# Design review: a minibinder against a Fusobacterium META domain-containing protein

## The starting design and how it sits

The target is a META domain-containing protein from Fusobacterium, and the sequence used here may be only one domain of it. The binder is a minibinder of 82 residues. Structures and outcomes here are all computed, not measured: they are plausible model predictions that no experiment has checked.

Target sequence: MKKTAILLGMVFFMFGCSSLKSNSGEMKKEESISSLYSKEYTLENSDITINFEKDRLYGFSGVNRYMGNYTVDKDNIKIENLGSTMMLGESQKMEEETKYLKDLSEVNKFIIEGNKLILTDGKVTLKFQNLAER

Starting design: EKIKEVFIMYYEGNLSYTYKYKDYYFKVLQNPDPDKDGSGYYYIAYVMDKKGKIKTFEDYSEENLLDKVEKYLEKLVKEENQ

In the model, the binder laid a sheet against a target loop, Asn81 to Glu90, and the helix that follows it. Strand 1 did much of the work. Its Val6 and Phe7 met the helix at Thr98, Leu101 and Lys102, Met9 sat against Leu82, Gly83, Ser84 and Leu101, and Tyr11 covered Thr85 and Met86. The backbone of Tyr10 paired with that of target Ser84. Strands 3 and 4 covered the rest: Lys27, Leu29 and Tyr46 lay on Met86, Met48 on Leu88 and Gly89, and Tyr25 on Met94 and Glu95. In a loop, the backbone of Asp23 hydrogen-bonded to Ser91. This design was the first template.

## Strands 3 and 4 and the Asp23 loop

Trial 1 combined p.Met48Lys on strand 4 with p.Ile54Thr on strand 5. Predicted affinity decreased, and the template stayed as it was. Met48 had rested on the target's Leu88 and Gly89, while Ile54 had no steady contact. The variant's placement was too uncertain to read new contacts. A likely reason is that a charged lysine suits the greasy surface of Leu88 less well than methionine does.

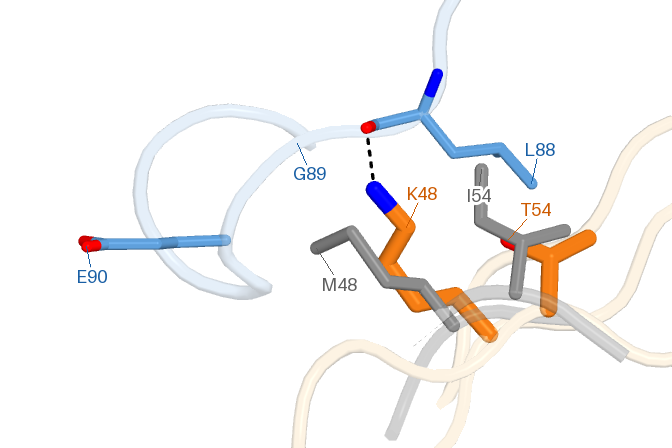
Close-up of p.Met48Lys and p.Ile54Thr near target Leu88, Gly89 and Glu90, with the old side chains in gray, the new ones in orange and the target's residues in blue. Throughout, dashed lines are the polar contacts of just the one model drawn; the text follows the consensus of the predictions, so the two can differ.

Trial 2 brought two strand 3 swaps, p.Tyr25Arg and p.Lys27Leu. Together they were expected to hurt binding badly, so the template was kept. Tyr25 had covered target Met94 and Glu95, and Lys27 had lain along Met86 and Leu88; neither replacement could be placed reliably. Arginine gives up the aromatic ring that Tyr25 offered Met94, which may be part of the loss, though the two swaps cannot be separated.

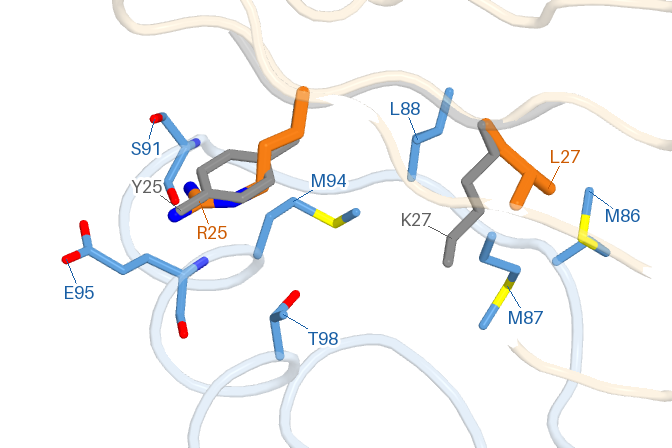
Close-up of p.Tyr25Arg and p.Lys27Leu, laid onto the earlier design's pose, near target Met86, Leu88, Met94 and Glu95.

Trial 3 made four swaps: p.Ser16Ile on strand 2, p.Asp23Asn in the loop, p.Ala45Gly on strand 4 and p.Tyr72Glu on the helix. The modelled interaction became much weaker, and the template did not change. Ser16 had only grazed target Met86, and Ala45 and Tyr72 had no steady contact. Asp23 held Ser91 through its backbone, which a side-chain swap does not remove directly. With no dependable pose for the variant, the contacts do not explain the drop.

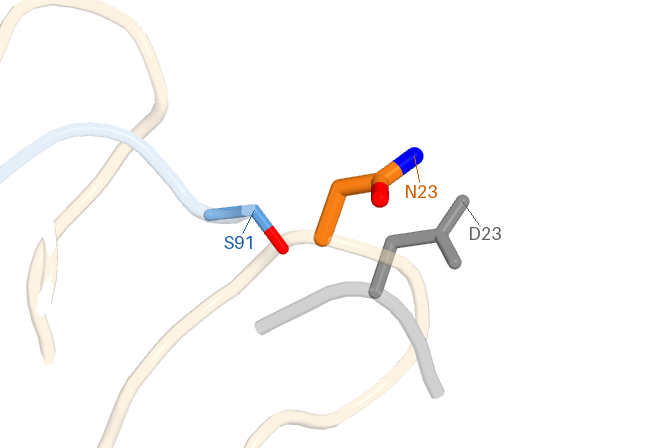
Close-up of p.Asp23Asn, laid onto the earlier design's pose, beside target Ser91.

Trial 4 returned to strand 3 with p.Tyr25Asn, alongside p.Ile54Ala on strand 5. Predicted affinity fell sharply, leaving the template in place. Tyr25 was again the residue with known contacts, to target Met94 and Glu95, whereas Ile54 had none that were steady. The new side chains had no trustworthy position. Asparagine is small and polar, so it probably covers Met94 poorly.

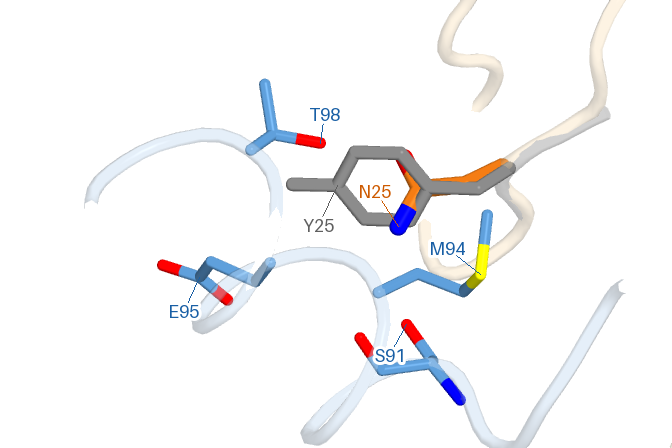
Close-up of p.Tyr25Asn, laid onto the earlier design's pose, near target Ser91, Met94, Glu95 and Thr98.

## Around target Met86

Trial 5 paired p.Ser16Met on strand 2 with p.Lys75Glu on the helix. The modelled interaction became much stronger, and this variant became the new template. Ser16 had hardly reached target Met86; Met16 lay firmly against it. Residue 75 had no steady contact before or after. Elsewhere, Tyr10 gained a contact with Asn81 and Ile54 one with Leu88. The longer, greasy methionine plausibly explains the added contact at Met86, but the share owed to p.Lys75Glu is unknown.

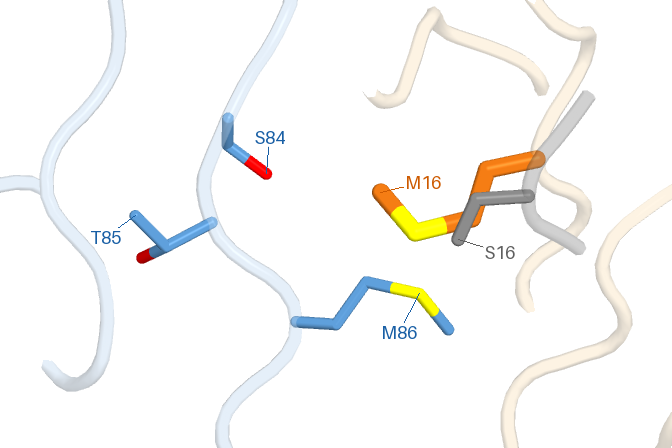
Close-up of p.Ser16Met near target Ser84, Thr85 and Met86.

Trial 6 put p.Tyr11Lys on strand 1 and p.Lys27Met on strand 3. The pair was expected to hurt severely, and the template from trial 5 was retained. Tyr11 had covered target Thr85 and Met86, while Lys27 had reached Met86 and Leu88. The model gave no reliable arrangement for either new residue. Swapping an aromatic ring for a charged chain at position 11 probably weakens the cover over Met86, though p.Lys27Met may also have contributed.

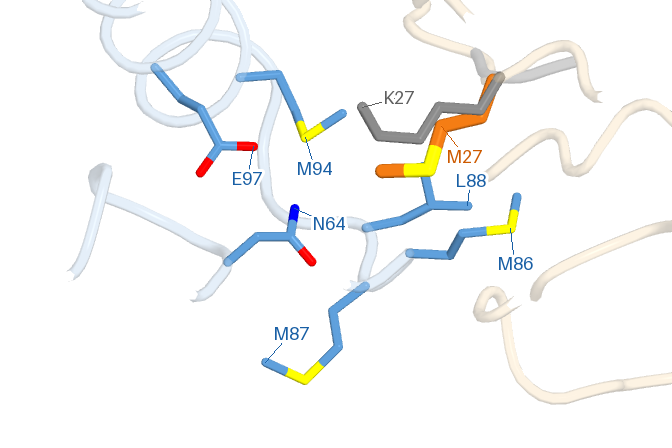
Close-up of p.Lys27Met, laid onto the earlier design's pose, near target Met86, Leu88, Met94 and Glu97.

## Strand 1 against the target helix

Trial 7 joined p.Phe7Leu on strand 1 to p.Tyr46Lys on strand 4. Predicted affinity increased greatly, and the variant was carried forward as the template. Phe7 had touched target Leu101, Lys102 and Ser105; Leu7 kept the first two, dropped Ser105 and added Thr98. Lys46 still lay on Met86, as Tyr46 had, while Met9 lost its contact with Ser84. The smaller leucine may fit more closely beside Thr98, but the gain belongs to the pair.

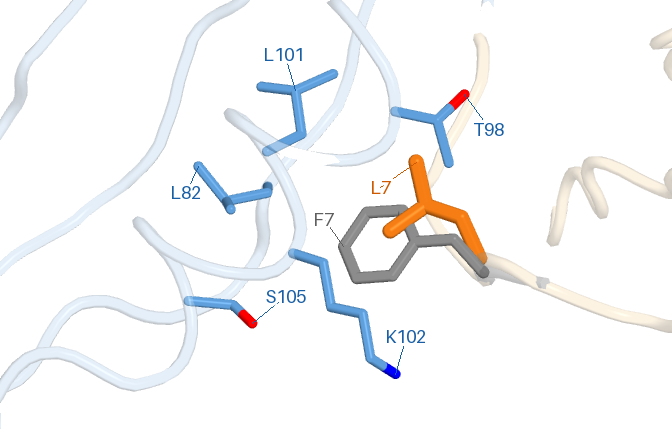
Close-up of p.Phe7Leu near target Thr98, Leu101, Lys102 and Ser105.

Trial 8 changed four residues: p.Met9Phe on strand 1, p.Thr18Val on strand 2, and p.Tyr25Leu and p.Lys27Trp on strand 3. The model predicted much weaker binding, so the template stood. Met9 had met target Leu82, Gly83 and Leu101, Tyr25 had met Met94 and Glu95, Lys27 had met Met86 and Leu88, and Thr18 had just brushed Thr98. None of the replacements had a dependable position. Bulky rings at positions 9 and 27 may have crowded the interface, but four changes at once leave the cause open.

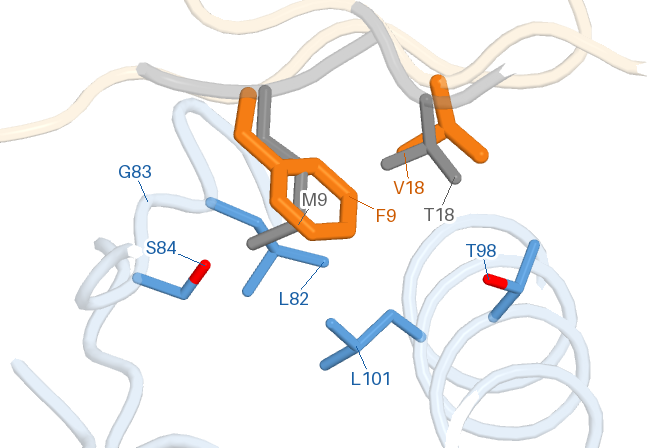
Close-up of p.Met9Phe and p.Thr18Val near target Leu82, Gly83, Thr98 and Leu101.

Trial 9 shortened two side chains near target Met86, with p.Met16Ile on strand 2 and p.Leu29Val on strand 3. Despite the modest chemistry, predicted affinity dropped steeply, and the template was unchanged. Both new residues still lay on Met86. Around them, Leu7 lost Lys102 and Tyr10 lost Asn81, while Met9 regained Ser84. Stiffer, branched side chains may fill the space at Met86 less well, with the shift felt along strand 1.

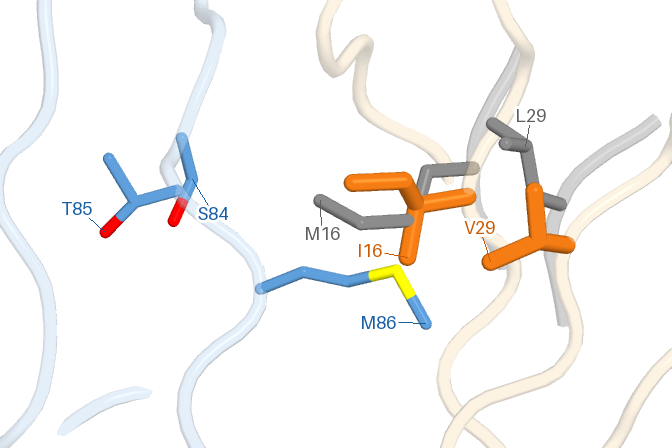
Close-up of p.Met16Ile and p.Leu29Val near target Ser84, Thr85 and Met86.

Trial 10 combined p.Val6Leu on strand 1, p.Asn31Leu on strand 3, and p.Glu74Lys and p.Glu80Asp on the helix. This set was expected to help, and it became the template. Leu6 kept Val6's contact with target Thr98, and the other three positions had no steady contact before or after. Tyr25 also gained Ser91. Leucine's extra length could improve the cover at Thr98, but the contacts do not show which swap mattered.

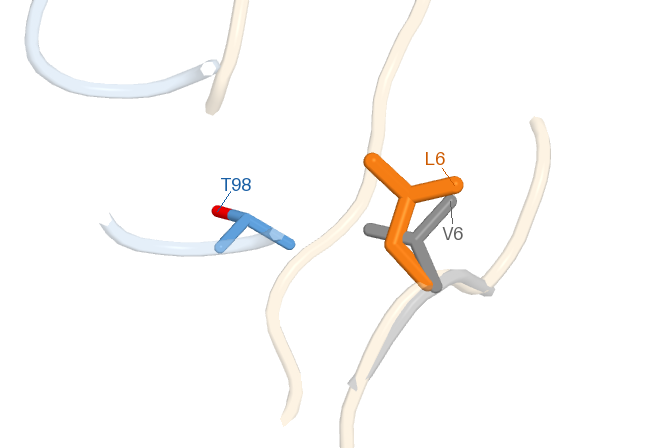
Close-up of p.Val6Leu near target Thr98, with the old binder laid onto the new pose.

## Back to the Met86 and Leu101 contacts

Trial 11 tested p.Glu5Asp on strand 1 with p.Leu29Phe on strand 3. The predicted interaction weakened markedly, and the template remained. Glu5 and Asp5 both lacked a steady contact, and Phe29 still lay on target Met86, just as Leu29 had. The listed contacts therefore do not account for the loss; the bulk of phenylalanine is one possible reason.

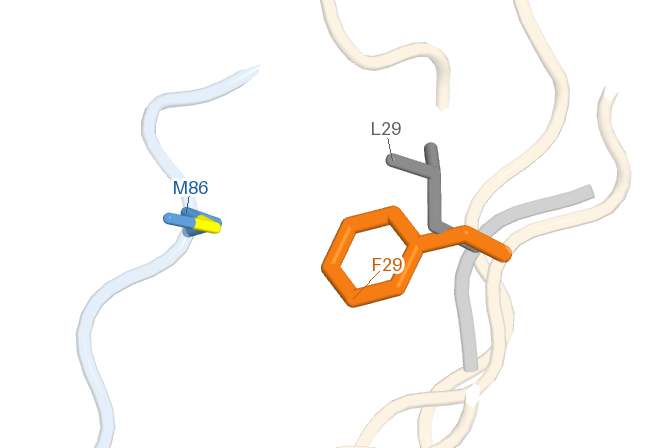
Close-up of p.Leu29Phe near target Met86.

Trial 12 made four swaps: p.Ile8Tyr on strand 1, p.Met16Lys on strand 2, p.Met48Val on strand 4 and p.Asn81Gln on the helix. Together they were expected to hurt a great deal, and the template was not replaced. Met16 had covered target Met86, and Met48 had covered Leu88 and Gly89; Ile8 and the binder's own Asn81 had no steady contact. The variant's pose was unreliable. Placing a charge at position 16, against greasy Met86, is a likely contributor.

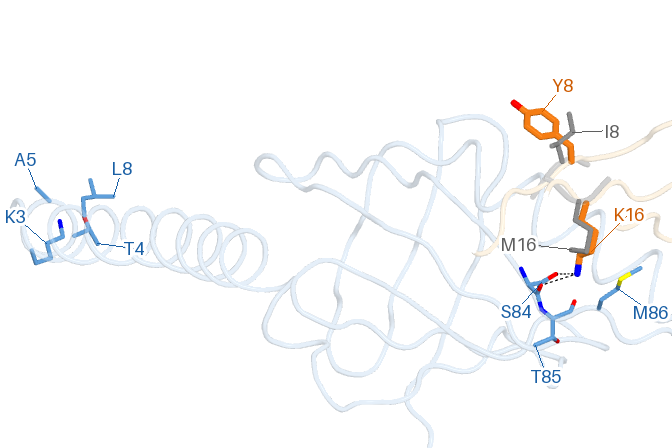
Close-up of p.Ile8Tyr and p.Met16Lys near target Leu8, Ser84, Thr85 and Met86.

Trial 13 carried p.Met9Ala on strand 1, p.Tyr25Ser and p.Leu29Met on strand 3, and p.Val47Ile on strand 4. Predicted affinity collapsed relative to the template, which was kept. Met9 had spanned target Leu82, Gly83, Ser84 and Leu101, Tyr25 had met Ser91, Met94 and Glu95, and Leu29 had met Met86; Val47 had only skimmed Leu88. No new contact could be read with confidence. Alanine and serine are much smaller than the residues they replaced, so lost cover is a reasonable inference.

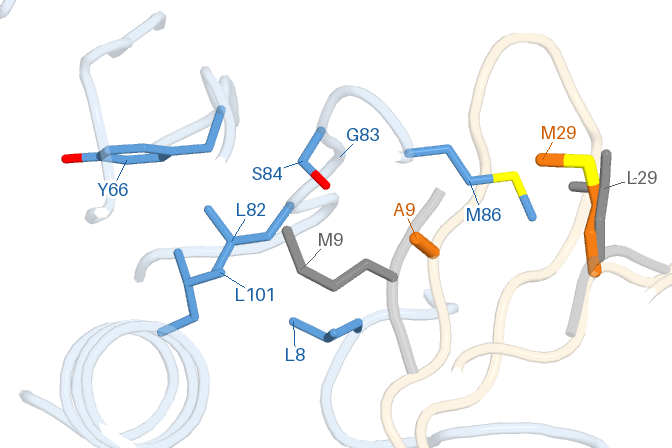
Close-up of p.Met9Ala and p.Leu29Met, laid onto the earlier design's pose, near target Leu82, Gly83, Met86 and Leu101.

## Away from the contacts, then back to strand 1

Trial 14 lengthened two acidic side chains, with p.Asp37Glu in a loop and p.Asp80Glu on the helix. Predicted affinity was essentially unchanged, and the template was kept. Neither position had a steady target contact before or after. Charge was preserved at both, which fits the flat result.

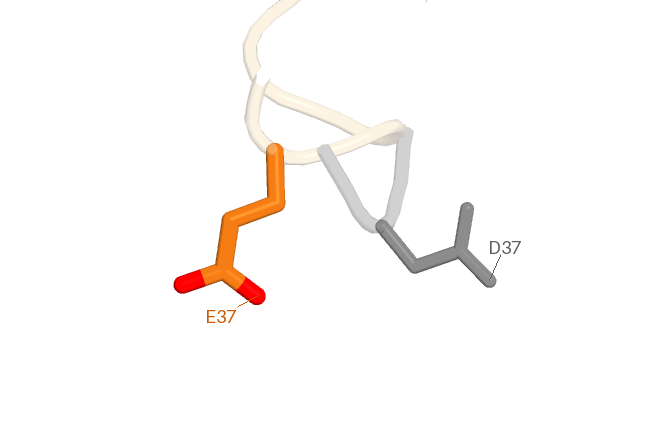
Close-up of p.Asp37Glu, with the old binder laid onto the new pose and no target residue close enough to be drawn.

Trial 15 altered strand 1 at three places, p.Glu5Asp, p.Tyr10Phe and p.Tyr11Phe, and strand 3 at one, p.Lys27Ala. The model expected far weaker binding, so the template held. Tyr10 had touched target Asn81 and paired through its backbone with Leu82 and Ser84; Tyr11 had covered Thr85 and Met86, and Lys27 had covered Met86 and Leu88. Glu5 had no steady contact. The variant had no settled pose. Alanine removes most of Lys27's reach, and the phenylalanines lose polar hydroxyls, but the blame cannot be divided.

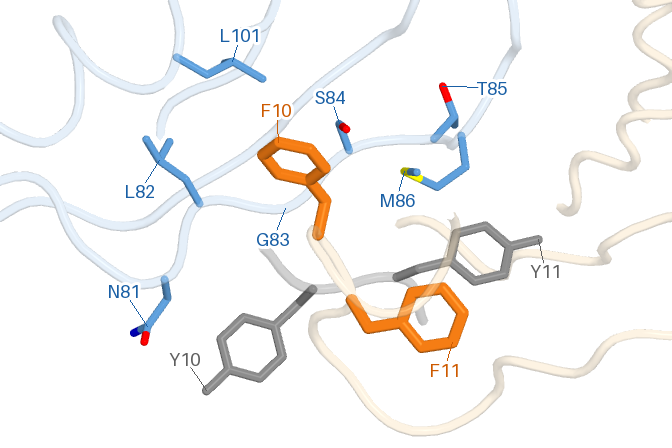
Close-up of p.Tyr10Phe and p.Tyr11Phe near target Asn81, Leu82, Ser84, Thr85 and Met86.

Trial 16 combined p.Glu5Ile and p.Leu6Asn on strand 1 with p.Phe26Leu and p.Leu29Ile on strand 3. The modelled interaction was much weaker, and the template was left alone. Ile5 gained target Thr98, but Asn6 gave up that same residue and only grazed Lys102. Ile29 stayed on Met86, Leu26 lost Phe26's faint touch on Leu88, and Tyr25 lost Ser91. Polar asparagine is probably a poorer partner for this surface than leucine, and Ile5's new contact did not make up the difference.

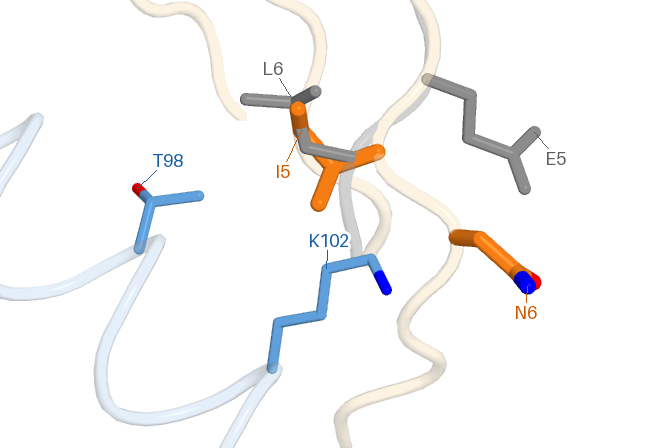
Close-up of p.Glu5Ile and p.Leu6Asn near target Thr98 and Lys102, with the old binder laid onto the new pose.

Trial 17 set p.Glu5Val on strand 1 beside p.Phe26Asp on strand 3. Predicted binding suffered heavily, and the template was not updated. Glu5 had no steady contact, and Phe26 had touched target Leu88 only lightly. The variant could not be placed with confidence. Replacing a large aromatic residue with a charged one beside Leu88 may be unfavorable, but the sparse contacts do not explain so large a loss.

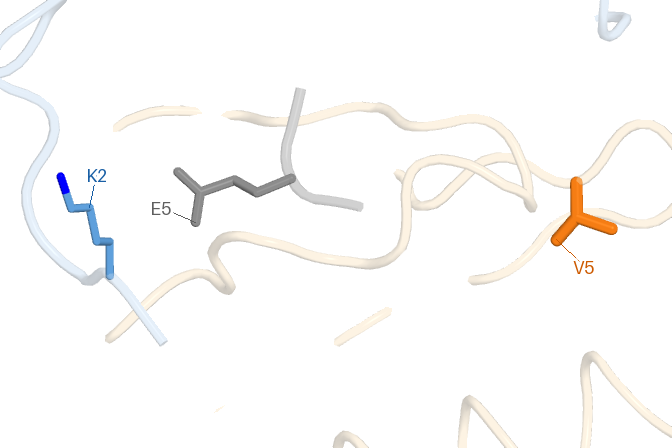
Close-up of p.Glu5Val, laid onto the earlier design's pose, near target Lys2.

## What this target wants from a binder

The best design overall was the template set in trial 10, carrying the swaps from trials 5, 7 and 10. Its predicted affinity was far higher than that of the starting design.

Final design: EKIKELLIMYYEGNLMYTYKYKDYYFKVLQLPDPDKDGSGYYYIAKVMDKKGKIKTFEDYSEENLLDKVEKYLKELVKEDNQ

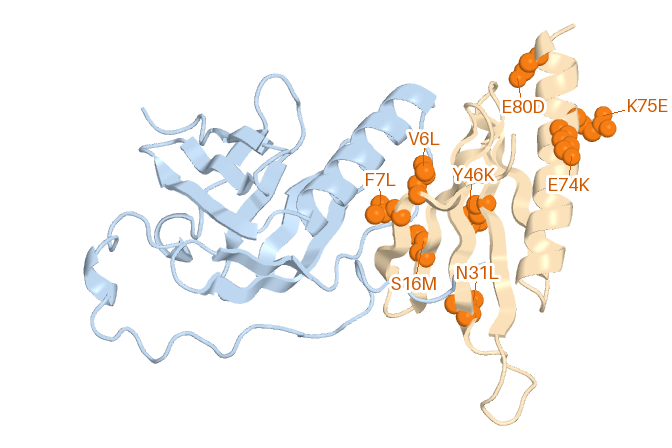
The whole final complex, with the target in pale blue, the binder in pale orange and the side chains that differ from the start as orange spheres.

The predictions favor a greasy strand 1 edge against the target helix: leucine at positions 6 and 7 for Thr98, Leu101 and Lys102, and methionine at 9 for Leu82 through Ser84 and Leu101. Asparagine at 6, and phenylalanine or alanine at 9, appeared only in sets that lost heavily. Tyrosines at 10 and 11 are best kept, since every set that changed them fared much worse.

Target Met86 is the center of the site. The predictions favor methionine at 16 and leucine at 29 there. Isoleucine or lysine at 16 came with large losses, as did valine, phenylalanine, methionine or isoleucine at 29, so greasiness alone does not seem to be enough. Lysine was accepted at 46 in a winning pair, yet methionine looks the better choice at 48, beside Leu88 and Gly89.

On strand 3, tyrosine at 25 and lysine at 27 are the safest choices. Arginine, asparagine, leucine and serine at 25 all sat in sets that failed badly, as did leucine, methionine, tryptophan and alanine at 27. Lysine's long chain with a charged end may suit that spot, though each test there included other swaps. Asp23, whose backbone holds Ser91, is also best left alone, on thinner evidence.

Lack of contact does not make a position free to change. The acidic swaps at 37 and 80 were neutral, but every set that altered Glu5 lost heavily, always with other changes alongside. The most useful next step would be single swaps at 5, 25, 27 and 29, which would show how much each position matters by itself.